# Notebook: a minibinder against coatomer subunit zeta

The target was coatomer subunit zeta, possibly one domain of it.

Target sequence: MPAVREPTLYAIKAILILDSDGKRILAKYYDNTFPTLKAQLDFEKKLFSKTNKTSYAEITLFEGANCVHRSSSDIFFYVIGDANENELILMSALTCLHDSISHILRGNIEKKPLMDNLDLVFLAVDELCDGGIILECDSTALASRVGFKSEDMSISEQTMSQALQAAKEQLKMSLLRG

Starting binder, the first template: DSVEPLLERFAEELAEDFKEENGGKVKVSFKVFSYRRRGKNRLRVILEVRIDDDEFYYGITVKIEQ

Predicted starting complex, target first:
Amino acid sequence: MPAVREPTLYAIKAILILDSDGKRILAKYYDNTFPTLKAQLDFEKKLFSKTNKTSYAEITLFEGANCVHRSSSDIFFYVIGDANENELILMSALTCLHDSISHILRGNIEKKPLMDNLDLVFLAVDELCDGGIILECDSTALASRVGFKSEDMSISEQTMSQALQAAKEQLKMSLLRG
Amino acid sequence: DSVEPLLERFAEELAEDFKEENGGKVKVSFKVFSYRRRGKNRLRVILEVRIDDDEFYYGITVKIEQ
């Protein structure tokens, strides 16, 4: 049975993880504030350049968005909310994101371990937030839910190709909008 | 079971479609970075995406209907 926490209303516009060059490792945009990939990448580049000087958690109002962010070693974490959003809610999400990834990486928050576990990192972000609604704020619970699962399953080539075609159409729409 | 060749073809086709939709003006590469089965009907796929000088990763969940 799913564990459901009462969601905050659409608190989160985006979650970003950038490397030390400001290049995207992971991005989830939950509304169309930045409707194209180019708009998203431009925003990320500017945001990184404005925020890359501190490692402790910080709040930056930037281009009409409330950006809570921090870094650890060479990894930069961002939670983006509406300008009038409660900063404590955004900071709680940032802390949960950071701490759950720390659990996954066994405390070694660096680009190589993160890239070696990127599928778990993407899952952690999806367990934290869906559609701009915060689902889980407990980093330990979040990390335990993204733990390794491996089940063998026989799937026909046709069934897999159909699923991939559907995913391709969604991905093309996402990449064109950004 | 071997899904890897299907995923590699998926990434190649996606890159060609993206390049064609942009008139062939962009250099595009999509590669399967990793994948992992999650539960009984889901596959998590991470793509490494390169569009001109931009490189990033894109995660998708593929739902498998039986």

Every structure and every outcome below came from computation; nothing here was measured in the laboratory.

## Strand three and nearby positions

The first candidate carried one replacement, Y58→H, in the binder's third strand. Note re Y58→H: predicted to improve affinity for the target. Y58 had packed against the target's L171 and L175 and hydrogen-bonded to its S174. H58 kept the packing but lost that bond, while the binder's R37 and R38 gained hydrogen bonds to the target's backbone. Histidine is still aromatic, which probably helped it keep the leucine contacts; the source of the gain is less clear. H58 entered the template.

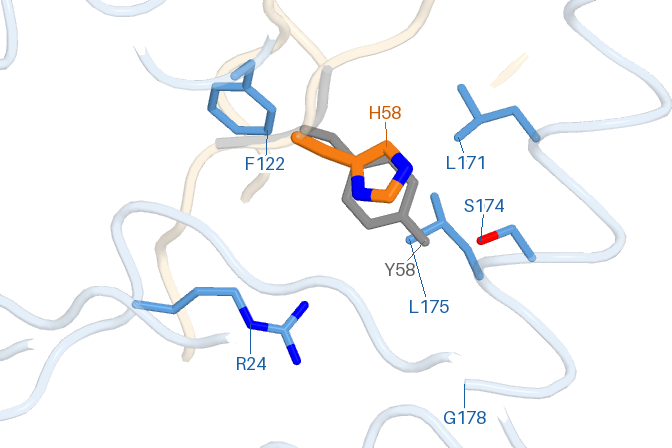
Close-up of Y58→H, old side chain gray, new one orange, and target residues blue, including L171, S174 and L175. In every panel, a dashed line is a polar contact in that particular model; only those that persist from model to model count as bonds in the text.

Next came G39→S, at the end of strand one, together with Y57→R in strand three. The pair appears to impair binding to the target, by prediction. In the template, Y57 packed on the target's I25, M115 and L118, and G39 only grazed S150, E151 and M153. The variant could not be placed reliably, so its new contacts are unknown. A charged arginine probably suits that greasy patch poorly, though the pair was never separated here. The template stayed unchanged.

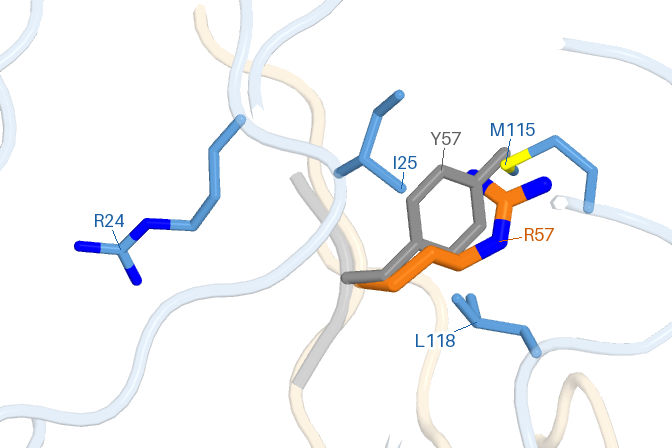
Close-up of Y57→R with the target's R24, I25, M115 and L118.

Three replacements followed together: S34→K in strand one, I60→L in strand three and E65→P in the loop after it. Seemingly, this variant's predicted affinity for the target, compared with that of the template, was far lower. S34 had no lasting contact with the target, I60 packed on its L171, and E65 lay only near T159. No dependable arrangement was found for the variant. Proline restricts the backbone, which may have contributed, but the trio leaves the cause open. None was kept.

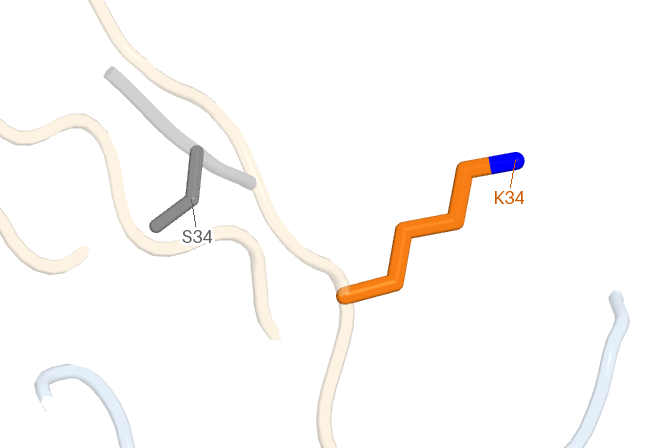
Close-up of S34→K, with the variant laid onto the earlier design's pose and no target residue near enough to be drawn.

## The helix end, the first loop and F56

E21→A changed the end of the binder's helix. Note re E21→A: predicted to leave affinity for the target about as it was. E21 had formed a salt bridge with the target's K172 and packed on L176; A21 kept only a faint touch on L176. The lost charge pair was apparently worth little in this setting. The template kept E21.

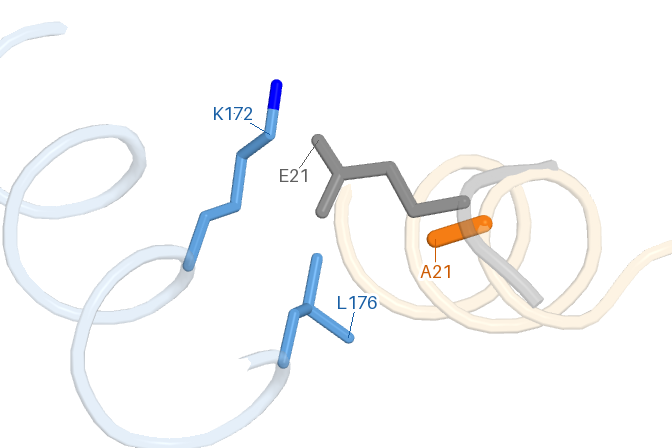
Close-up of E21→A with the target's K172 and L176.

K40→R sat in the loop between strands one and two. It appears to have almost no effect on binding to the target, as modelled. K40 had come only loosely near the target's E151 and M153, whereas R40 packed on both. Since both side chains are positively charged, the swap probably changed little of the chemistry facing E151. K40 remained in the template.

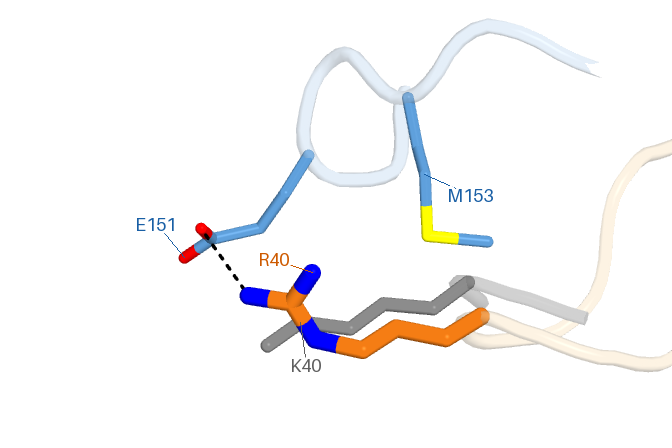
Close-up of K40→R with the target's E151 and M153.

E21→K returned to the helix end, now alongside F56→H in strand three. Seemingly, the double variant's predicted affinity for the target, compared with that of the template, was lower. E21 had paired with the target's K172, and F56 had packed on R24, L37, L41 and L175. The variant's own contacts could not be read with confidence. Lysine would place like charge near K172, and histidine is more polar than phenylalanine; either could have hurt. Both were dropped.

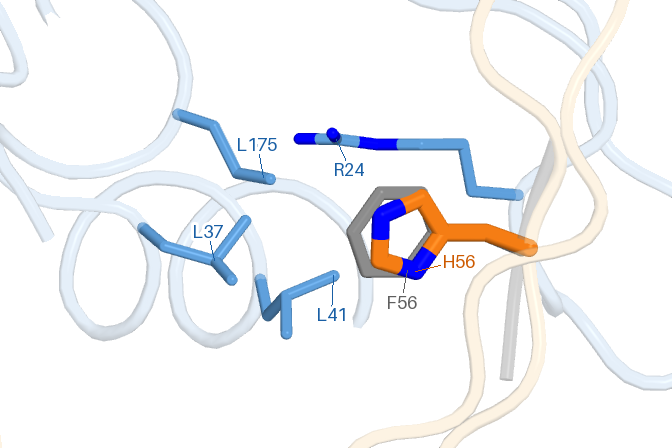
Close-up of F56→H with the target's R24, L37, L41 and L175.

## Strand one, the helix and the loops

F33→V in strand one was combined with D54→Y at the start of strand three. Note re F33→V with D54→Y: predicted to weaken affinity for the target. F33 had packed on the target's M115 and L118, and V33 held no steady contact. Y54 still packed on L41 but lost D54's salt bridge with K45. The smaller valine probably left the M115 and L118 surface less well covered, though the tyrosine may share the blame. The template was left alone.

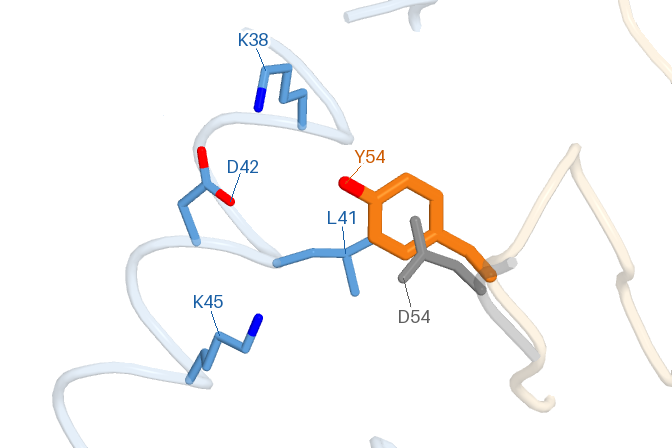
Close-up of D54→Y with the target's K38, L41, D42 and K45.

L7→V in the helix was tried with N41→V in the first loop. The pair appears to impair binding to the target, according to the model. L7 had packed on the target's L164, while N41 had no steady partner. The variant's placement was too uncertain to show what replaced them. Valine is smaller than leucine, so weaker cover of L164 is one possible reason. Neither replacement was carried forward.

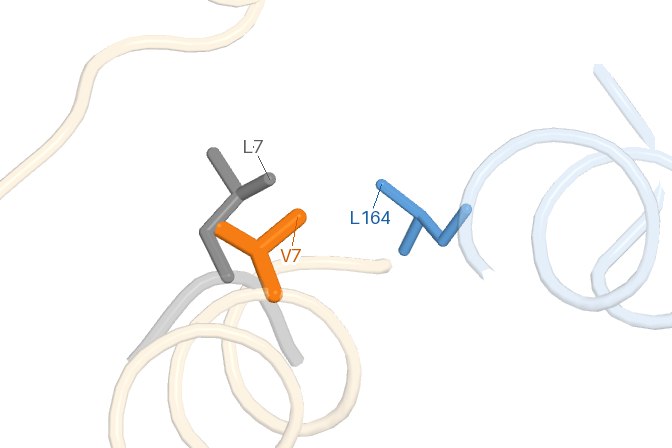
Close-up of L7→V with the target's L164.

A triple candidate joined R36→Y in strand one, Y57→F in strand three and E65→D in the following loop. Seemingly, the variant's predicted affinity for the target, compared with that of the template, was lower. R36 had both packed on and formed a salt bridge with the target's D119; Y57 had packed on I25, M115 and L118; E65 was only near T159. The new contacts could not be trusted. Tyrosine cannot replace arginine's charge opposite D119, a likely cost, but the three effects remain mixed. The template held.

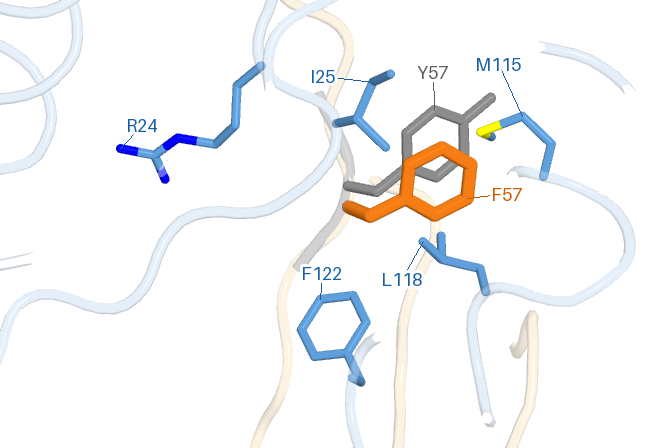
Close-up of Y57→F with the target's R24, I25, M115, L118 and F122.

R37→N and G39→S in strand one were then joined with I46→Q in strand two. Note re this trio: predicted to weaken affinity for the target greatly. R37 had hydrogen-bonded through its backbone to the target's S150 and through its side chain to the backbone of M153. G39 lay near S150, E151 and M153, and I46 packed on L118, D119 and F122. The variant had no trustworthy pose. Polar glutamine probably suits the L118 and F122 surface less well than isoleucine, but no single change can be blamed. All three were discarded.

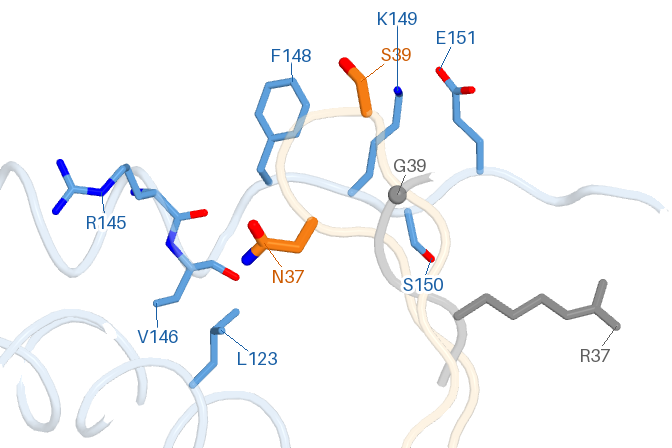
Close-up of R37→N and G39→S, with the variant laid onto the earlier design's pose, beside target residues including S150 and E151.

## The helix face and the end of strand three

Three helix replacements came together: S2→M, L6→M and L14→A. The trio appears to improve binding to the target, in the computed ranking. M2 made no steady contact, as S2 had not. M6 kept L6's packing on the target's E157 and M160 and added S161. A14 nearly lost the packing L14 had made on K168, L171 and K172, while F10 gained A167 and L171. The smaller alanine may have made room for F10's broader contact, but the credit belongs to the set. All three joined the template.

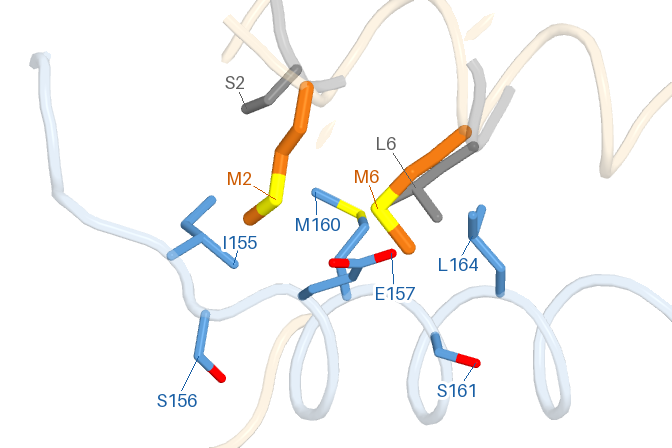
Close-up of L6→M and S2→M with the target's E157, M160 and S161 among the residues drawn.

K63→L lay near the end of strand three. Seemingly, the variant's predicted affinity for the target, compared with that of the template, was about the same. K63 had made only slight contact with the target's A163, and so did L63. With so little contact on either side of the swap, exchanging charge for grease probably had little to act on. K63 stayed.

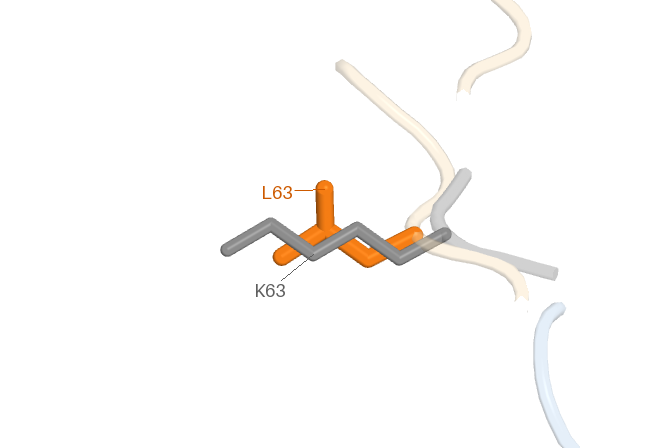
Close-up of K63→L, with no target residue near enough to be drawn.

## The arginine pair and the helix flank

R37→Q and R38→L in strand one were joined by I46→V in strand two. Note re this set: predicted to weaken affinity for the target. Q37 kept R37's hydrogen bond to the backbone of the target's M153 and also packed on that residue. L38 still packed on L123 but lost F148, and V46 kept all of I46's partners: L118, D119 and F122. The helix's D17 lost its salt bridge with K168. These modest shifts do not fully explain the result. The template did not change.

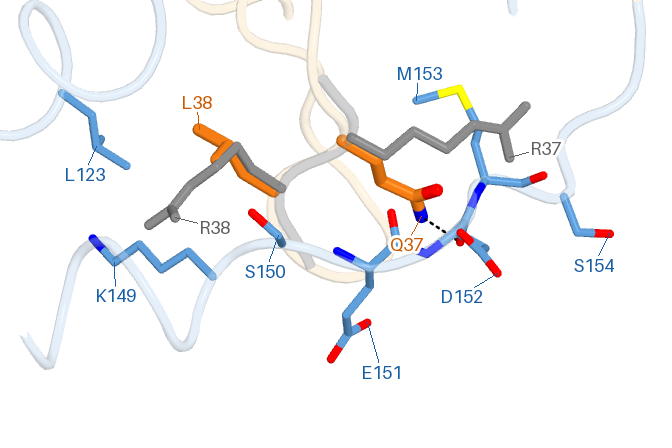
Close-up of R37→Q and R38→L with target residues including L123, E151 and M153.

M2→Q, E13→L and F18→Y all fell in the helix. Together they appear to have almost no effect on binding to the target, by prediction. Q2 grazed the target's E157, where M2 had found no steady partner. L13 lost E13's salt bridge with K168, and Y18 packed on L175 and L176 where F18 had packed on L175 and R177. Tyrosine remained aromatic, which may have preserved much of the packing; losses and gains elsewhere could have balanced. The template was retained.

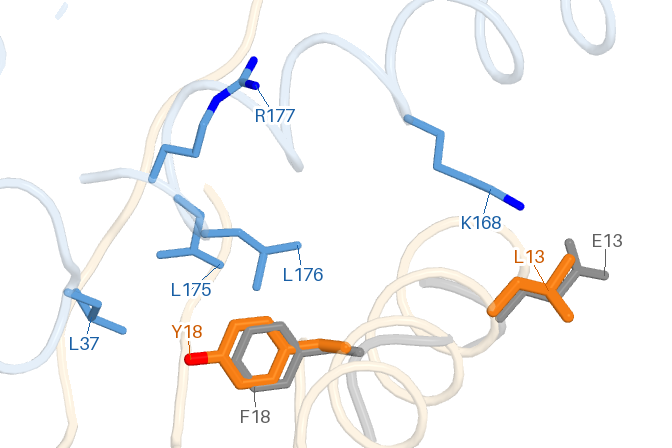
Close-up of F18→Y and E13→L with the target's K168, L175, L176 and R177 among the residues drawn.

## Strand one beside M115 and D116, and the strand ends

F33→Y and S34→K in strand one were combined with T61→I in strand three. Seemingly, the variant's predicted affinity for the target, compared with that of the template, was higher. Y33 kept F33's packing on the target's M115 and L118 and added a hydrogen bond to M115's backbone. K34, where S34 had lacked a steady contact, hydrogen-bonded to the backbone of D116 and packed on D116 and D119. At position 61, the backbone now hydrogen-bonded to Q170. Lysine's positive charge probably suits the two aspartates, though the set shares the gain. All three were adopted.

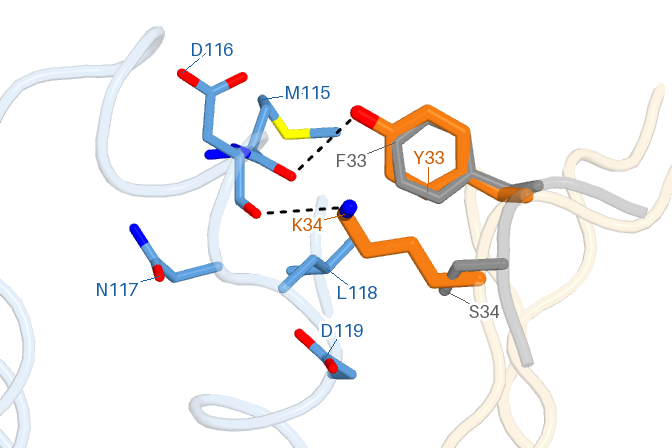
Close-up of F33→Y and S34→K with the target's M115, D116, L118 and D119 among the residues drawn.

G59→S was a single replacement in strand three. Note re G59→S: predicted to leave affinity for the target nearly as it was. G59 had only brushed the target's F122, whereas S59 packed on it. R38 lost its salt bridge with E127 but gained a hydrogen bond to the backbone of F148. That exchange may have offset the small gain at F122. G59 remained in the template.

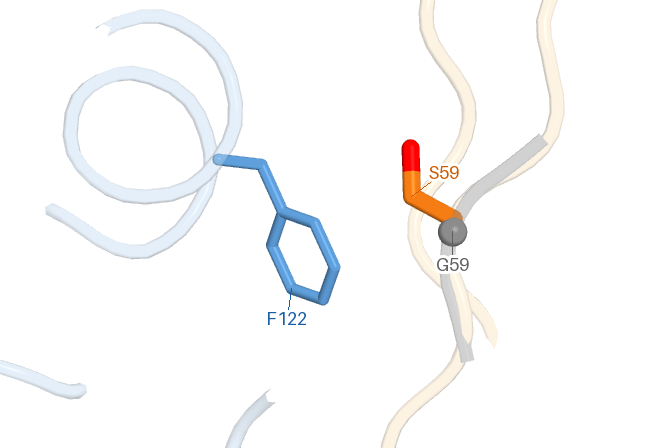
Close-up of G59→S, tried alone, with the target's F122.

The same G59→S was then paired with G39→S at the end of strand one. The pair appears to improve binding to the target, as computed. S59 again packed on the target's F122. S39 lost G39's backbone hydrogen bond to S150 and only skimmed E151, yet R37 gained a backbone-to-backbone hydrogen bond with E151 and packing on M153. Because G59→S alone had changed little, the gain probably depended on G39→S, alone or in combination. Both serines entered the template.

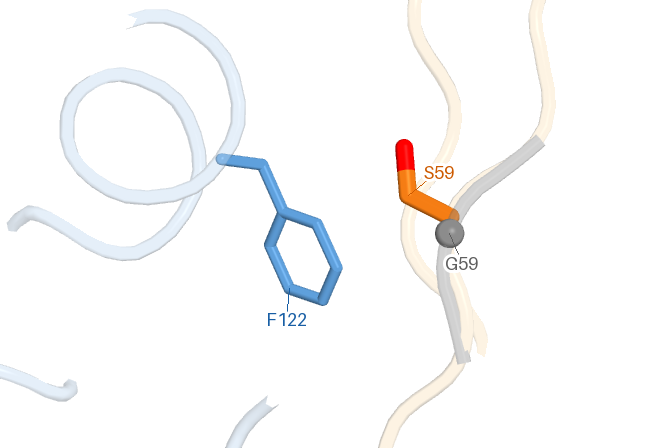
Close-up of G59→S, from the candidate that also carried G39→S, with the target's F122.

F10→Q in the helix, R44→A in strand two and D54→M in strand three were tried together. Seemingly, the variant's predicted affinity for the target, compared with that of the template, was far lower. F10 had packed on the target's L164, A167, K168 and L171; Q10 instead packed on M160 and S161, with a hydrogen bond to S161. A44 kept the packing on F122 but lost R44's salt bridge with D126. M54 kept L41 and added L37. The whole pose shifted. Losing a large aromatic from a greasy surface was probably costly, though R44→A may also have mattered. The template stood.

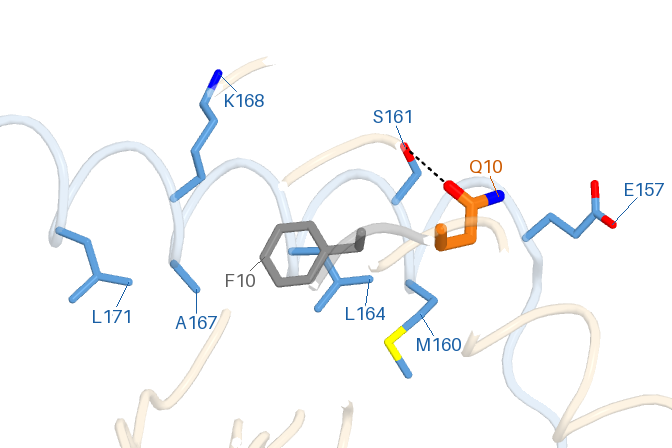
Close-up of F10→Q with target residues including M160, S161, L164 and L171.

## The best design

The best design was therefore the template carrying S2→M, L6→M, L14→A, F33→Y, S34→K, G39→S, Y58→H, G59→S and T61→I. It was predicted to bind far better than the starting design, in a confidently modelled interface.

Best binder: DMVEPMLERFAEEAAEDFKEENGGKVKVSFKVYKYRRRSKNRLRVILEVRIDDDEFYHSIIVKIEQ

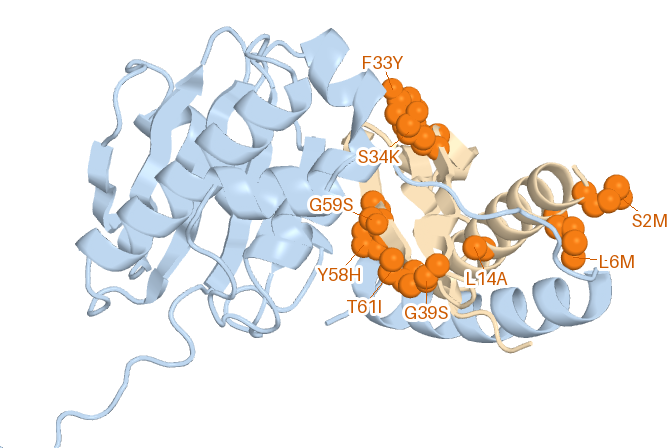
The whole complex, target pale blue and binder pale orange, with side chains that differ from the start shown as orange spheres.

## What this target wants from a binder

The predictions favor a greasy helix face: F10 over the target's L164, A167 and L171, with L7 on L164 and M6 near M160. Polar F10→Q and smaller L7→V both appeared in weaker sets, so neither loss is proven alone. Across the sheet, an aromatic at 33, hydrophobic I46, and aromatics F56 and Y57 cover the surface around M115, L118, F122, L37 and L41. Y33 was favored within its set. Even the mild changes Y57→F and I46→V came in weaker company, so keeping Y57 and I46 is the cautious choice.

Positive charge is favored along the strand edges. R36 and R44 face the target's D119 and D126, K34 sits beside D116 and D119, and R37 and R38 reach the backbone around R145 to M153. Replacements at R36, R37, R38 and R44 all fell in weaker sets. K34 appeared in both a much weaker set and a stronger one, so its value may depend on its partners; G39→S was similarly mixed.

Other positions look tolerant: E21→A, K40→R, K63→L and G59→S changed little alone, and E13→L was neutral within its set. What the predictions advise against is putting polar or undersized side chains on the hydrophobic patches, stripping the arginines that face acidic residues, and, more tentatively, placing lysine at 21 near K172 or proline at 65.